User: What surface does this minibinder cover on its target, the UPF0251 protein DRP65_05000?

Target sequence: MPRPRHFRRVGCLPQSNYFKPRGVPLAVLQCVNLTVDEIEAVRLADLGGLYQEEAAKKMKVSRQTFGRIIESAHKKIADALVNGKALSIDGGPVEMAPGVEVPPGFFPPAGPGGIGPGGQGRRRGRRRGRHRQG

Starting binder, 78 residues: SEEEDRETMRELKEYLKEYPSEDAIERFLVHPLARAQQALKARRERGEISAEEEARAVRRELLRAARYEEEAKRWLRQ

Here is the predicted structure of the unmutated complex.
């Protein structure tokens, strides 16, 4: 982990963490990773209508940081919709607000740092017993 | 590597014990795949790899994911 950043507060998780164009098999599926803080920014500002300063306060980030998060989120969503790619909602330096419900299966056991087709390395021997996925 | 493949399949099977569906297979596989594709795109944009190198790497990752998906579907049908 590089230098610690402030974790971004998330007040709600989406009901689905995976959206894809119909009829595209996994073997040819292009994907965009939208992080959990990115979708939270979209929820607060674009769906919820908060000005960016207010949304930033809810996420416990600076207005400048929020601006970077929402700009990244918009580009990723546009890319997925315009170019027919899947959205994978996963990861990001986030912390859940108290009482946030996690939809079933939202964080699979492999987690954002786990082993998968994209080839993050194997977790160390104690990782599964000590660290929770973000 | 063969060791990484075995570990990935072990973890996927554990996930499928709780969520036994073909849809869950895709959910498990798509997130690491999306992160990998994002990382390759960033490397291409920085000039570290060519568009051709990016495409080949993406293809390899997709084929690997398809192998995991096929094996997981067979396991679910048992």
């Amino acid at each position: 982990m590089p230098r610690p950043r402030h974790f971004r507060r998330v007040g709600c998780l989406p009901q689905s963490n995976y959206f894809k164009p119909r009829g595209v098999p996994l073997a040819v599926l292009q994907c965009v990773n939208l992080t959990v803080d990115e979708i939270e920014a979209v929820r607060l500002a674009d769906l919820g209508g908060l000005y960016q300063e207010e949304a930033a306060k809810k996420m416990k980030v600076s207005r400048q940081t929020f601006g970077r998060i929402i700009e990244s989120a918009h580009k990723k969503i546009a890319d997925a919709l315009v170019n027919g790619k899947a959205l994978s909602i996963d990861g990001g330096p986030v912390e859940m607000a108290p009482g946030v419900e996690v939809p079933p299966g939202f964080f699979p056991p492999a987690g954002p740092g786990g082993i998968g087709p994209g080839g993050q390395g194997r977790r160390r021997g104690r990782r599964r017993g000590r660290h929770r996925q973000g | 590597s063969e060791e990484e493949d075995r570990e990935t399949m072990r973890e996927l099977k554990e996930y499928l014990k709780e969520y036994p569906s073909e849809d869950a297979i895709e959910r498990f596989l798509v997130h690491p795949l999306a992160r990998a594709q994002q990382a390759l795109k960033a490397r291409r944009e920085r000039g570290e790899i060519s568009a051709e190198e990016e495409a080949r790497a993406v293809r390899r990752e997709l084929l690997r994911a398809a192998r995991y998906e096929e094996e997981a579907k067979r396991w679910l049908r048992q």

Reply: It covers a patch of strands and loops. The binder's second helix lies across the target's Asn17 and Tyr18 and the strand residues Gln30, Cys31, Asn33, Ser88 and Asp90. Its third helix meets the target loop from Leu26 to Val28, while its first helix and the following loop touch a proline-rich stretch from Pro104 to Pro109. All structures and effects on binding here are computed, not measured.

User: Is A34I bad news for binding?

Reply: Yes, it is predicted to be very bad news. The binder's Ala34, in the second helix, rests against the target's Asn33, and with isoleucine there is no reliable model of the complex. A branched side chain probably needs more room than this spot offers. The starting design remains the current lead.

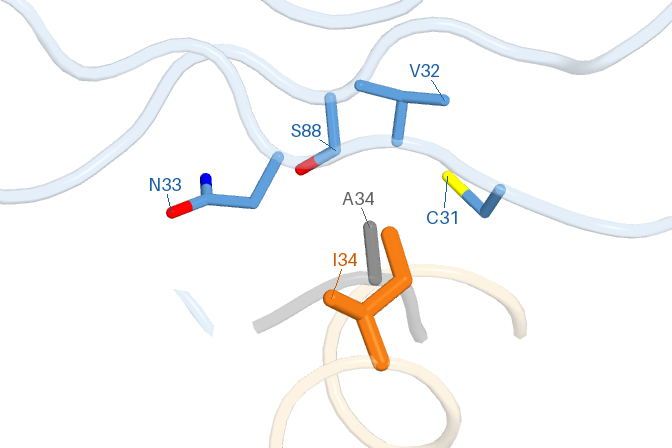
A34I is shown with the old side chain in gray, the new one in orange, and the target's Cys31, Val32, Asn33 and Ser88 in blue. Dashes in these pictures mark polar contacts in a single prediction; some don't hold up in repeat predictions, and the text doesn't count them.

User: Is the V30F design worse at binding than the current lead?

Reply: Yes, far worse in the prediction. Val30, one turn earlier on that helix, sits against the ring of the target's Tyr18. With phenylalanine, the binder cannot be placed with confidence. Both side chains are nonpolar, so bulk is the likely problem, and valine stays.

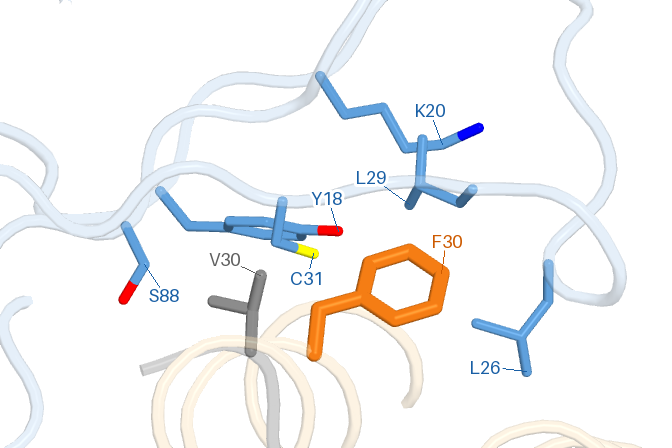
V30F is shown among the target's Tyr18, Lys20, Leu26, Leu29, Cys31 and Ser88.

User: Does A65I make this a weaker binder?

Reply: No, predicted binding is about unchanged. Alanine and isoleucine at this third-helix position both touch the target's Leu26. The binder shifts, bringing its Glu26 against the target's Lys20 and its Arg27 against Asn17, while its Ala66 leaves the target's Ala27. These changes may cancel out, and the edit is not kept.

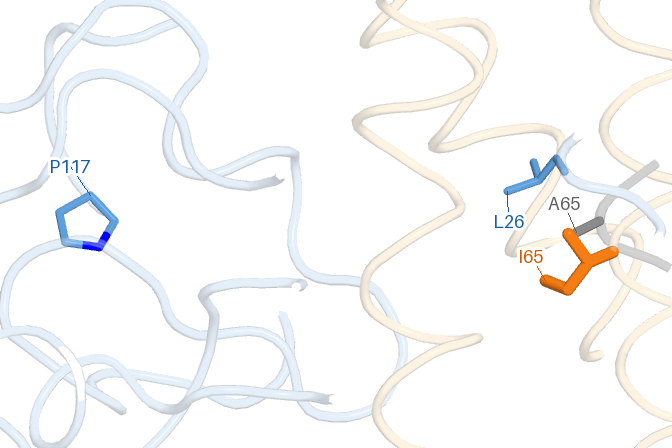
A65I is shown with the target's Leu26 and Pro117.

User: Is L62V harmful or helpful to the complex?

Reply: Harmful, as modelled. Leu62, in the binder's third helix, touches the target's Ala27 and Val28, whereas valine reaches only Ala27. The binder also moves, and its Gln37 no longer rests against the target's Cys31. Valine seems too short to span this loop, so the current lead stands.

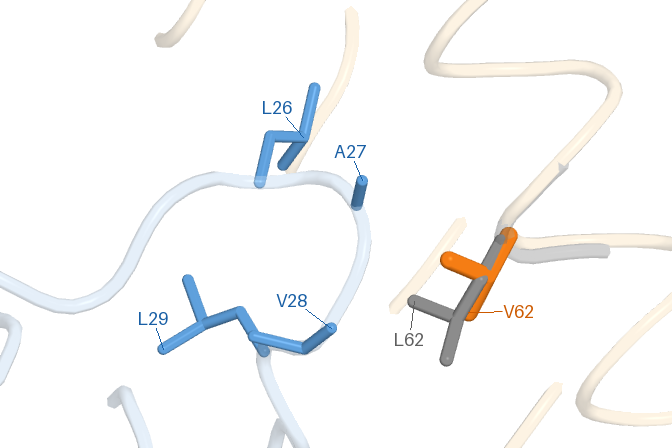
L62V is shown beside the target loop from Leu26 to Leu29.

User: Is Y19M bad news for the interaction?

Reply: No, the prediction is neither good nor bad. The binder's loop residue Tyr19 lies against the target's Pro104 and Gly105 and hydrogen-bonds to the Gly105 backbone. Methionine makes no lasting contact, and the binder repositions. The tyrosine's contacts appear dispensable, but the edit brings no gain and is left out.

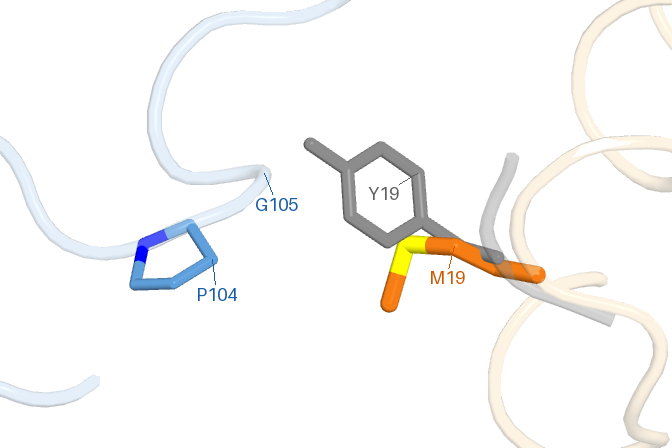
Y19M is shown with the target's Pro104 and Gly105.

User: Does the Q38L design bind worse than the current lead?

Reply: Yes, it is expected to bind worse. Gln38, in the second helix, only grazes the target's Val32, Asn33 and Lys76, yet leucine leaves the binder without a dependable placement. Such light contacts do not explain the loss, although a polar side chain may suit this edge better. Glutamine stays.

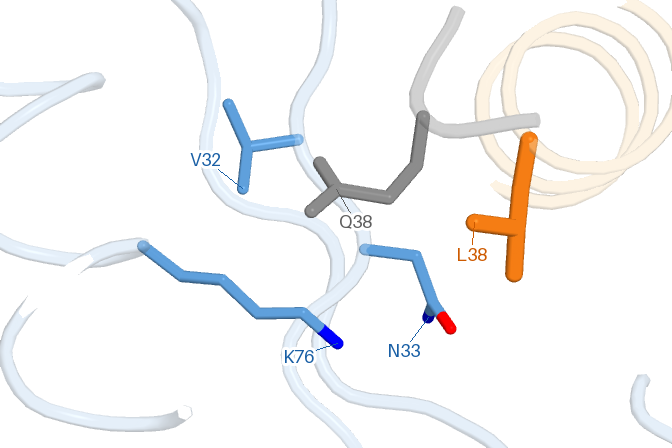
Q38L is shown near the target's Val32, Asn33 and Lys76.

User: Does L62Q weaken the binder?

Reply: No, it is predicted to make it much stronger. Glutamine keeps leucine's contacts with the target's Ala27 and Val28 and adds hydrogen bonds to the backbone of Val28 and Leu29. Elsewhere, the binder's Glu26 and Arg27 gain contact with the target's Lys20 and Asn17, respectively. Loops often leave backbone groups unpaired, and an amide that satisfies them plausibly explains the gain. This design becomes the current lead.

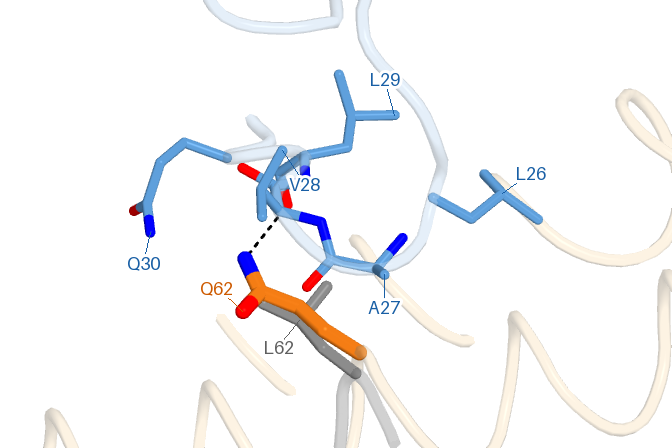
L62Q is shown beside target residues Leu26 to Gln30.

User: Does Q38T harm or help the complex?

Reply: Neither; it is computed to be roughly neutral. In the current lead, Gln38 just brushes the target's Asn33, while threonine hydrogen-bonds to that residue's backbone. This fits a position that tolerates polar side chains, but the new bond brings no clear benefit, and the edit is not adopted.

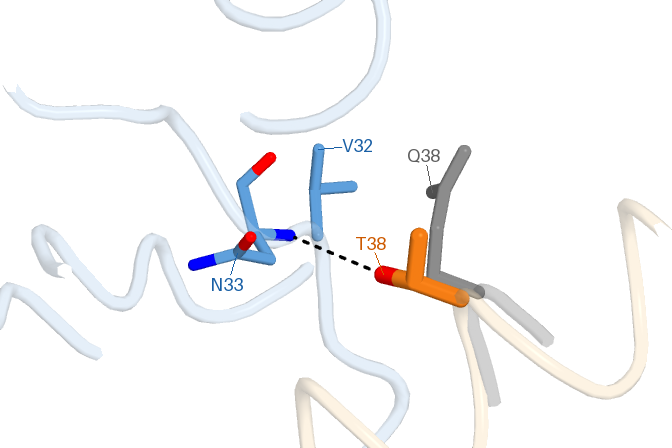
Q38T is shown with the target's Val32 and Asn33.

User: Is R27Q bad news for binding?

Reply: No, predicted binding is much the same. Arg27, in the second helix, leans on the target's Asn17 and Tyr18. Glutamine preserves those contacts and adds hydrogen bonds to Asn17 and the Gly105 backbone. Such bonds may only repay the cost of taking polar groups out of water. The current lead keeps arginine.

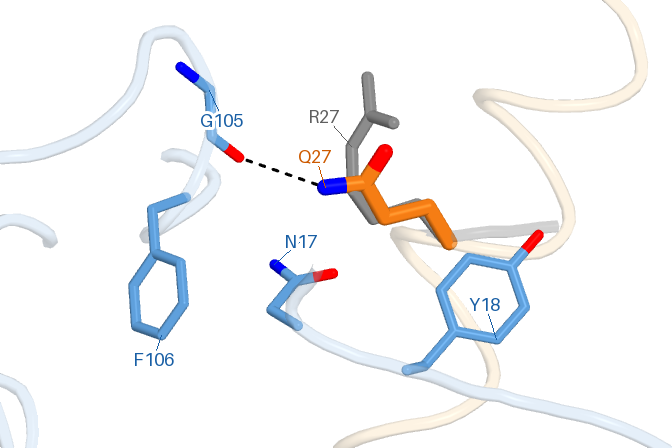
R27Q is shown with the target's Asn17, Tyr18, Gly105 and Phe106.

User: Is the Q62I design worse at binding than the current lead?

Reply: Yes, by a large predicted margin. Isoleucine touches the target's Ala27 and Gln30 but gives up the Val28 contact and glutamine's hydrogen bonds to the loop. The binder's Gln37 also loses its bond to the target's Leu29 backbone, and its Glu26 and Arg27 part from the target's Lys20 and Asn17. This supports the idea that the loop favors a polar partner, so Gln62 stays.

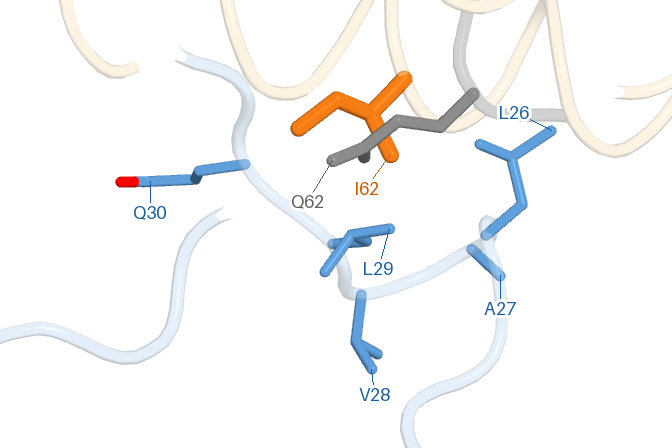
Q62I is shown alongside target residues Leu26 to Gln30.

User: Does E69I make this a weaker binder?

Reply: Yes, a far weaker one, as modelled. Glu69, in the third helix, touches the target's Leu26, and so does isoleucine. The binder's Leu33 gains contact with that leucine too, but its Tyr15 loses a hydrogen bond to the target's Gly105 backbone and its Arg27 leaves Asn17. The local contacts do not explain so large a drop, though the distant losses may contribute. Glutamate is retained.

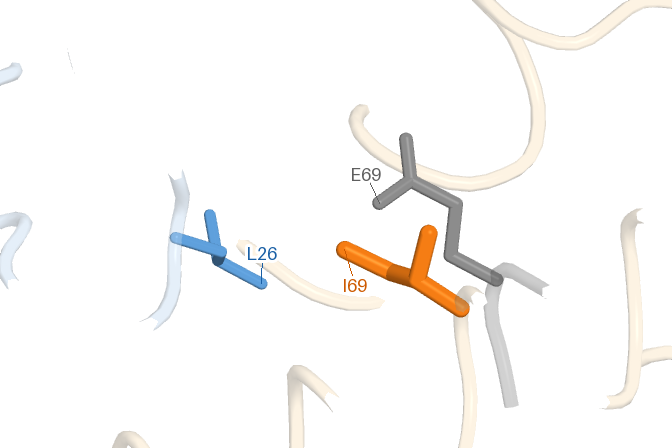
E69I is shown next to the target's Leu26.

User: Is E26I harmful or helpful to the complex?

Reply: Helpful, according to the prediction. The binder's Glu26, in the second helix, hydrogen-bonds to the target's Tyr18 and lies against Tyr18 and Lys20. Isoleucine gives up that bond and the lysine contact, settling against Tyr18 and the target's Leu26. An aromatic ring and a leucine form a greasy surface, which probably suits a nonpolar side chain better. This design, carrying E26I/L62Q, becomes the current lead.

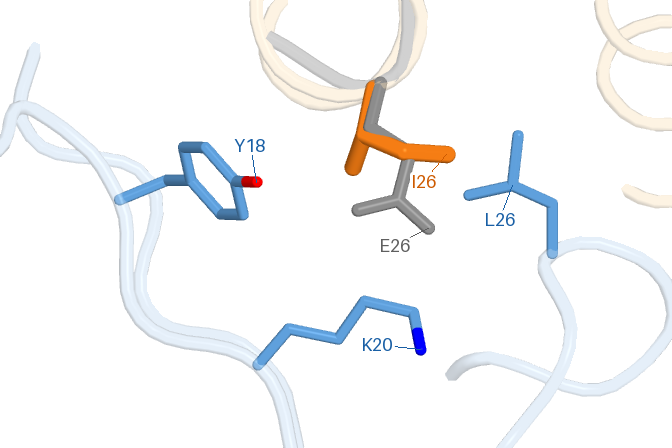
E26I is shown with the target's Tyr18, Lys20 and Leu26.

User: Is Q37M bad news for the interaction?

Reply: No, it is predicted to be neither good nor bad. Gln37, in the second helix, lies along the target's Gln30 and Cys31 and hydrogen-bonds to the backbone of Leu29 and Cys31. Methionine keeps the packing without the bonds, while the binder's Arg59 gains a hydrogen bond to the target's Ala27 backbone, which may compensate. The edit is not carried forward.

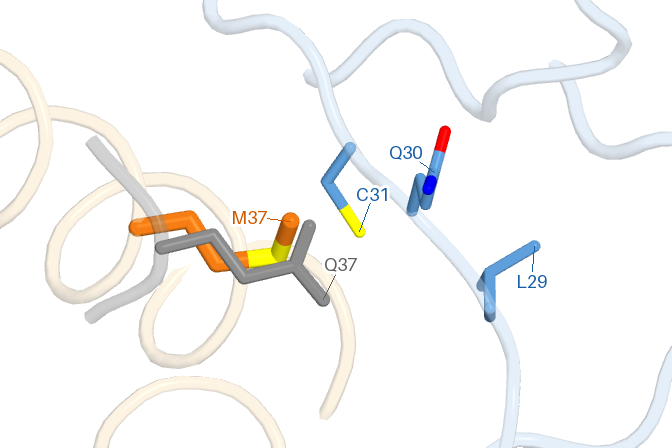
Q37M is shown with the target's Leu29, Gln30 and Cys31.

User: Does the Q62K design bind worse than the current lead?

Reply: Yes, its computed binding is worse. In the current lead, Gln62 touches the target's Ala27 and Val28 and hydrogen-bonds to the Leu29 backbone. Lysine reaches all of these residues but makes no such bond. Length and polarity alone seem insufficient without the amide's bonding geometry, and glutamine is kept.

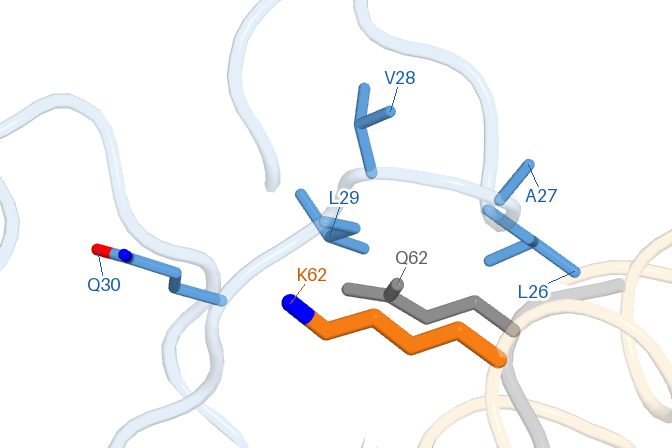
Q62K is shown against target residues Leu26 to Gln30.

User: Does I26L weaken the binder?

Reply: No, expected binding is essentially unchanged. Leucine at binder position 26 meets the target's Tyr18 and Leu26 just as isoleucine does. Nonpolar character therefore appears to matter more here than where the side chain branches. The current lead retains isoleucine.

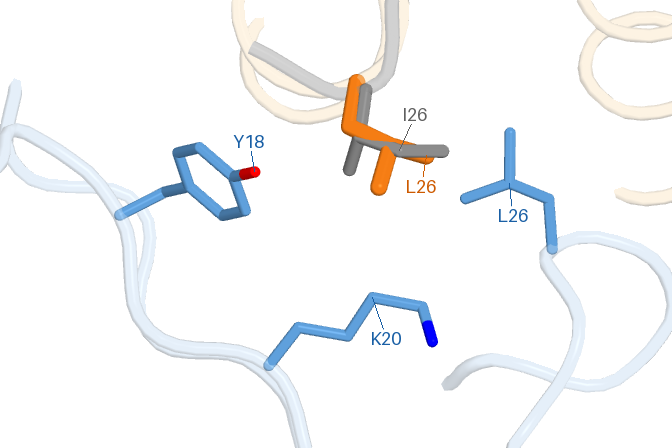
I26L is shown beside the target's Tyr18, Lys20 and Leu26.

User: Does H31W harm or help the complex?

Reply: It is predicted to harm it. His31, in the second helix, nestles against the target's Asn17, Ser88 and Asp90, hydrogen-bonding to Asn17 and Ser88. Tryptophan adds contact with Ile89 but loses those bonds, and the binder shifts. Its Leu33 now touches the target's Leu29 and its Gln38 bonds to Asn33, but its Tyr15 loses the Gly105 bond and Pro108 contact, and its Tyr19 leaves Pro104. The larger ring probably disrupts a close polar fit, so histidine stays.

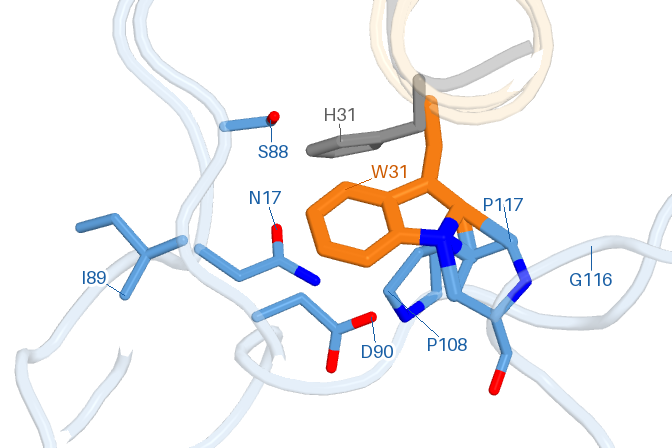
H31W is shown with target residues including Asn17, Ser88, Ile89 and Asp90.

User: Is R35L bad news for binding?

Reply: Yes, very bad news in the prediction. Arg35, in the second helix, forms a salt bridge with the target's Asp90. Leucine cannot pair with that charge, and no trustworthy bound arrangement emerges. The salt bridge likely helps hold the helix in place, and the edit is dropped.

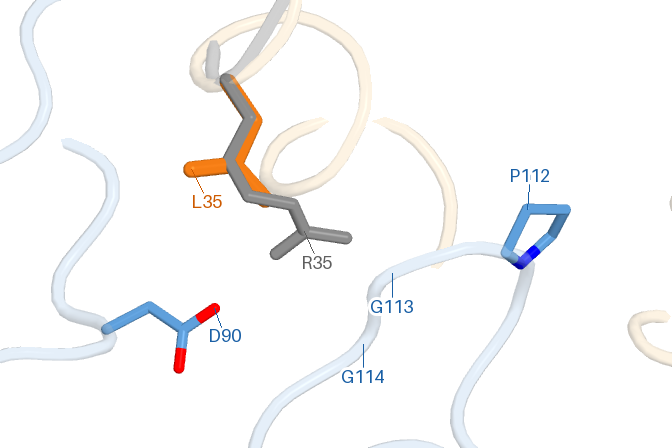
R35L is laid onto the earlier design's pose, with the target's Asp90, Pro112, Gly113 and Gly114.

User: Which design comes out best overall?

Reply: The E26I/L62Q design, which is predicted to bind far better than the starting one and has a confidently modelled interface.

Its sequence: SEEEDRETMRELKEYLKEYPSEDAIIRFLVHPLARAQQALKARRERGEISAEEEARAVRREQLRAARYEEEAKRWLRQ

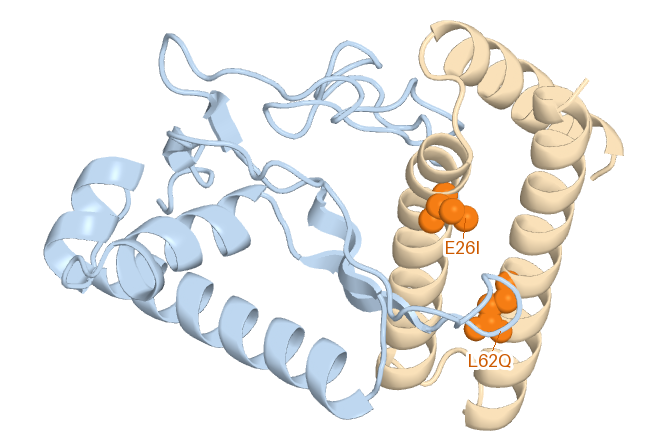
The whole final complex is shown with the target in pale blue, the binder in pale orange, and the E26I/L62Q side chains as orange spheres.

User: What does this target want from a binder?

Reply: The predictions favor glutamine at binder position 62, where it can lie along the target's Ala27 and Val28 and hydrogen-bond to the loop backbone. At binder position 26 they favor isoleucine or leucine, against the target's Tyr18 and Leu26. The rest of the second helix appears to rely on compact side chains at Val30 and Ala34, on His31 bonding to the target's Asn17 and Ser88, and on Arg35 pairing with the target's Asp90. Glu69 in the third helix is also worth keeping, though the reason is unclear.

Binder positions 19, 27, 37 and 65 each tolerate the one alternative tried, and position 38 accepts threonine, so an extra hydrogen bond does not by itself mean better predicted binding. The predictions argue against added bulk at 30, 31 and 34, against swapping the polar side chains at 35, 38 and 69 for greasy ones, and against giving up the amide at 62.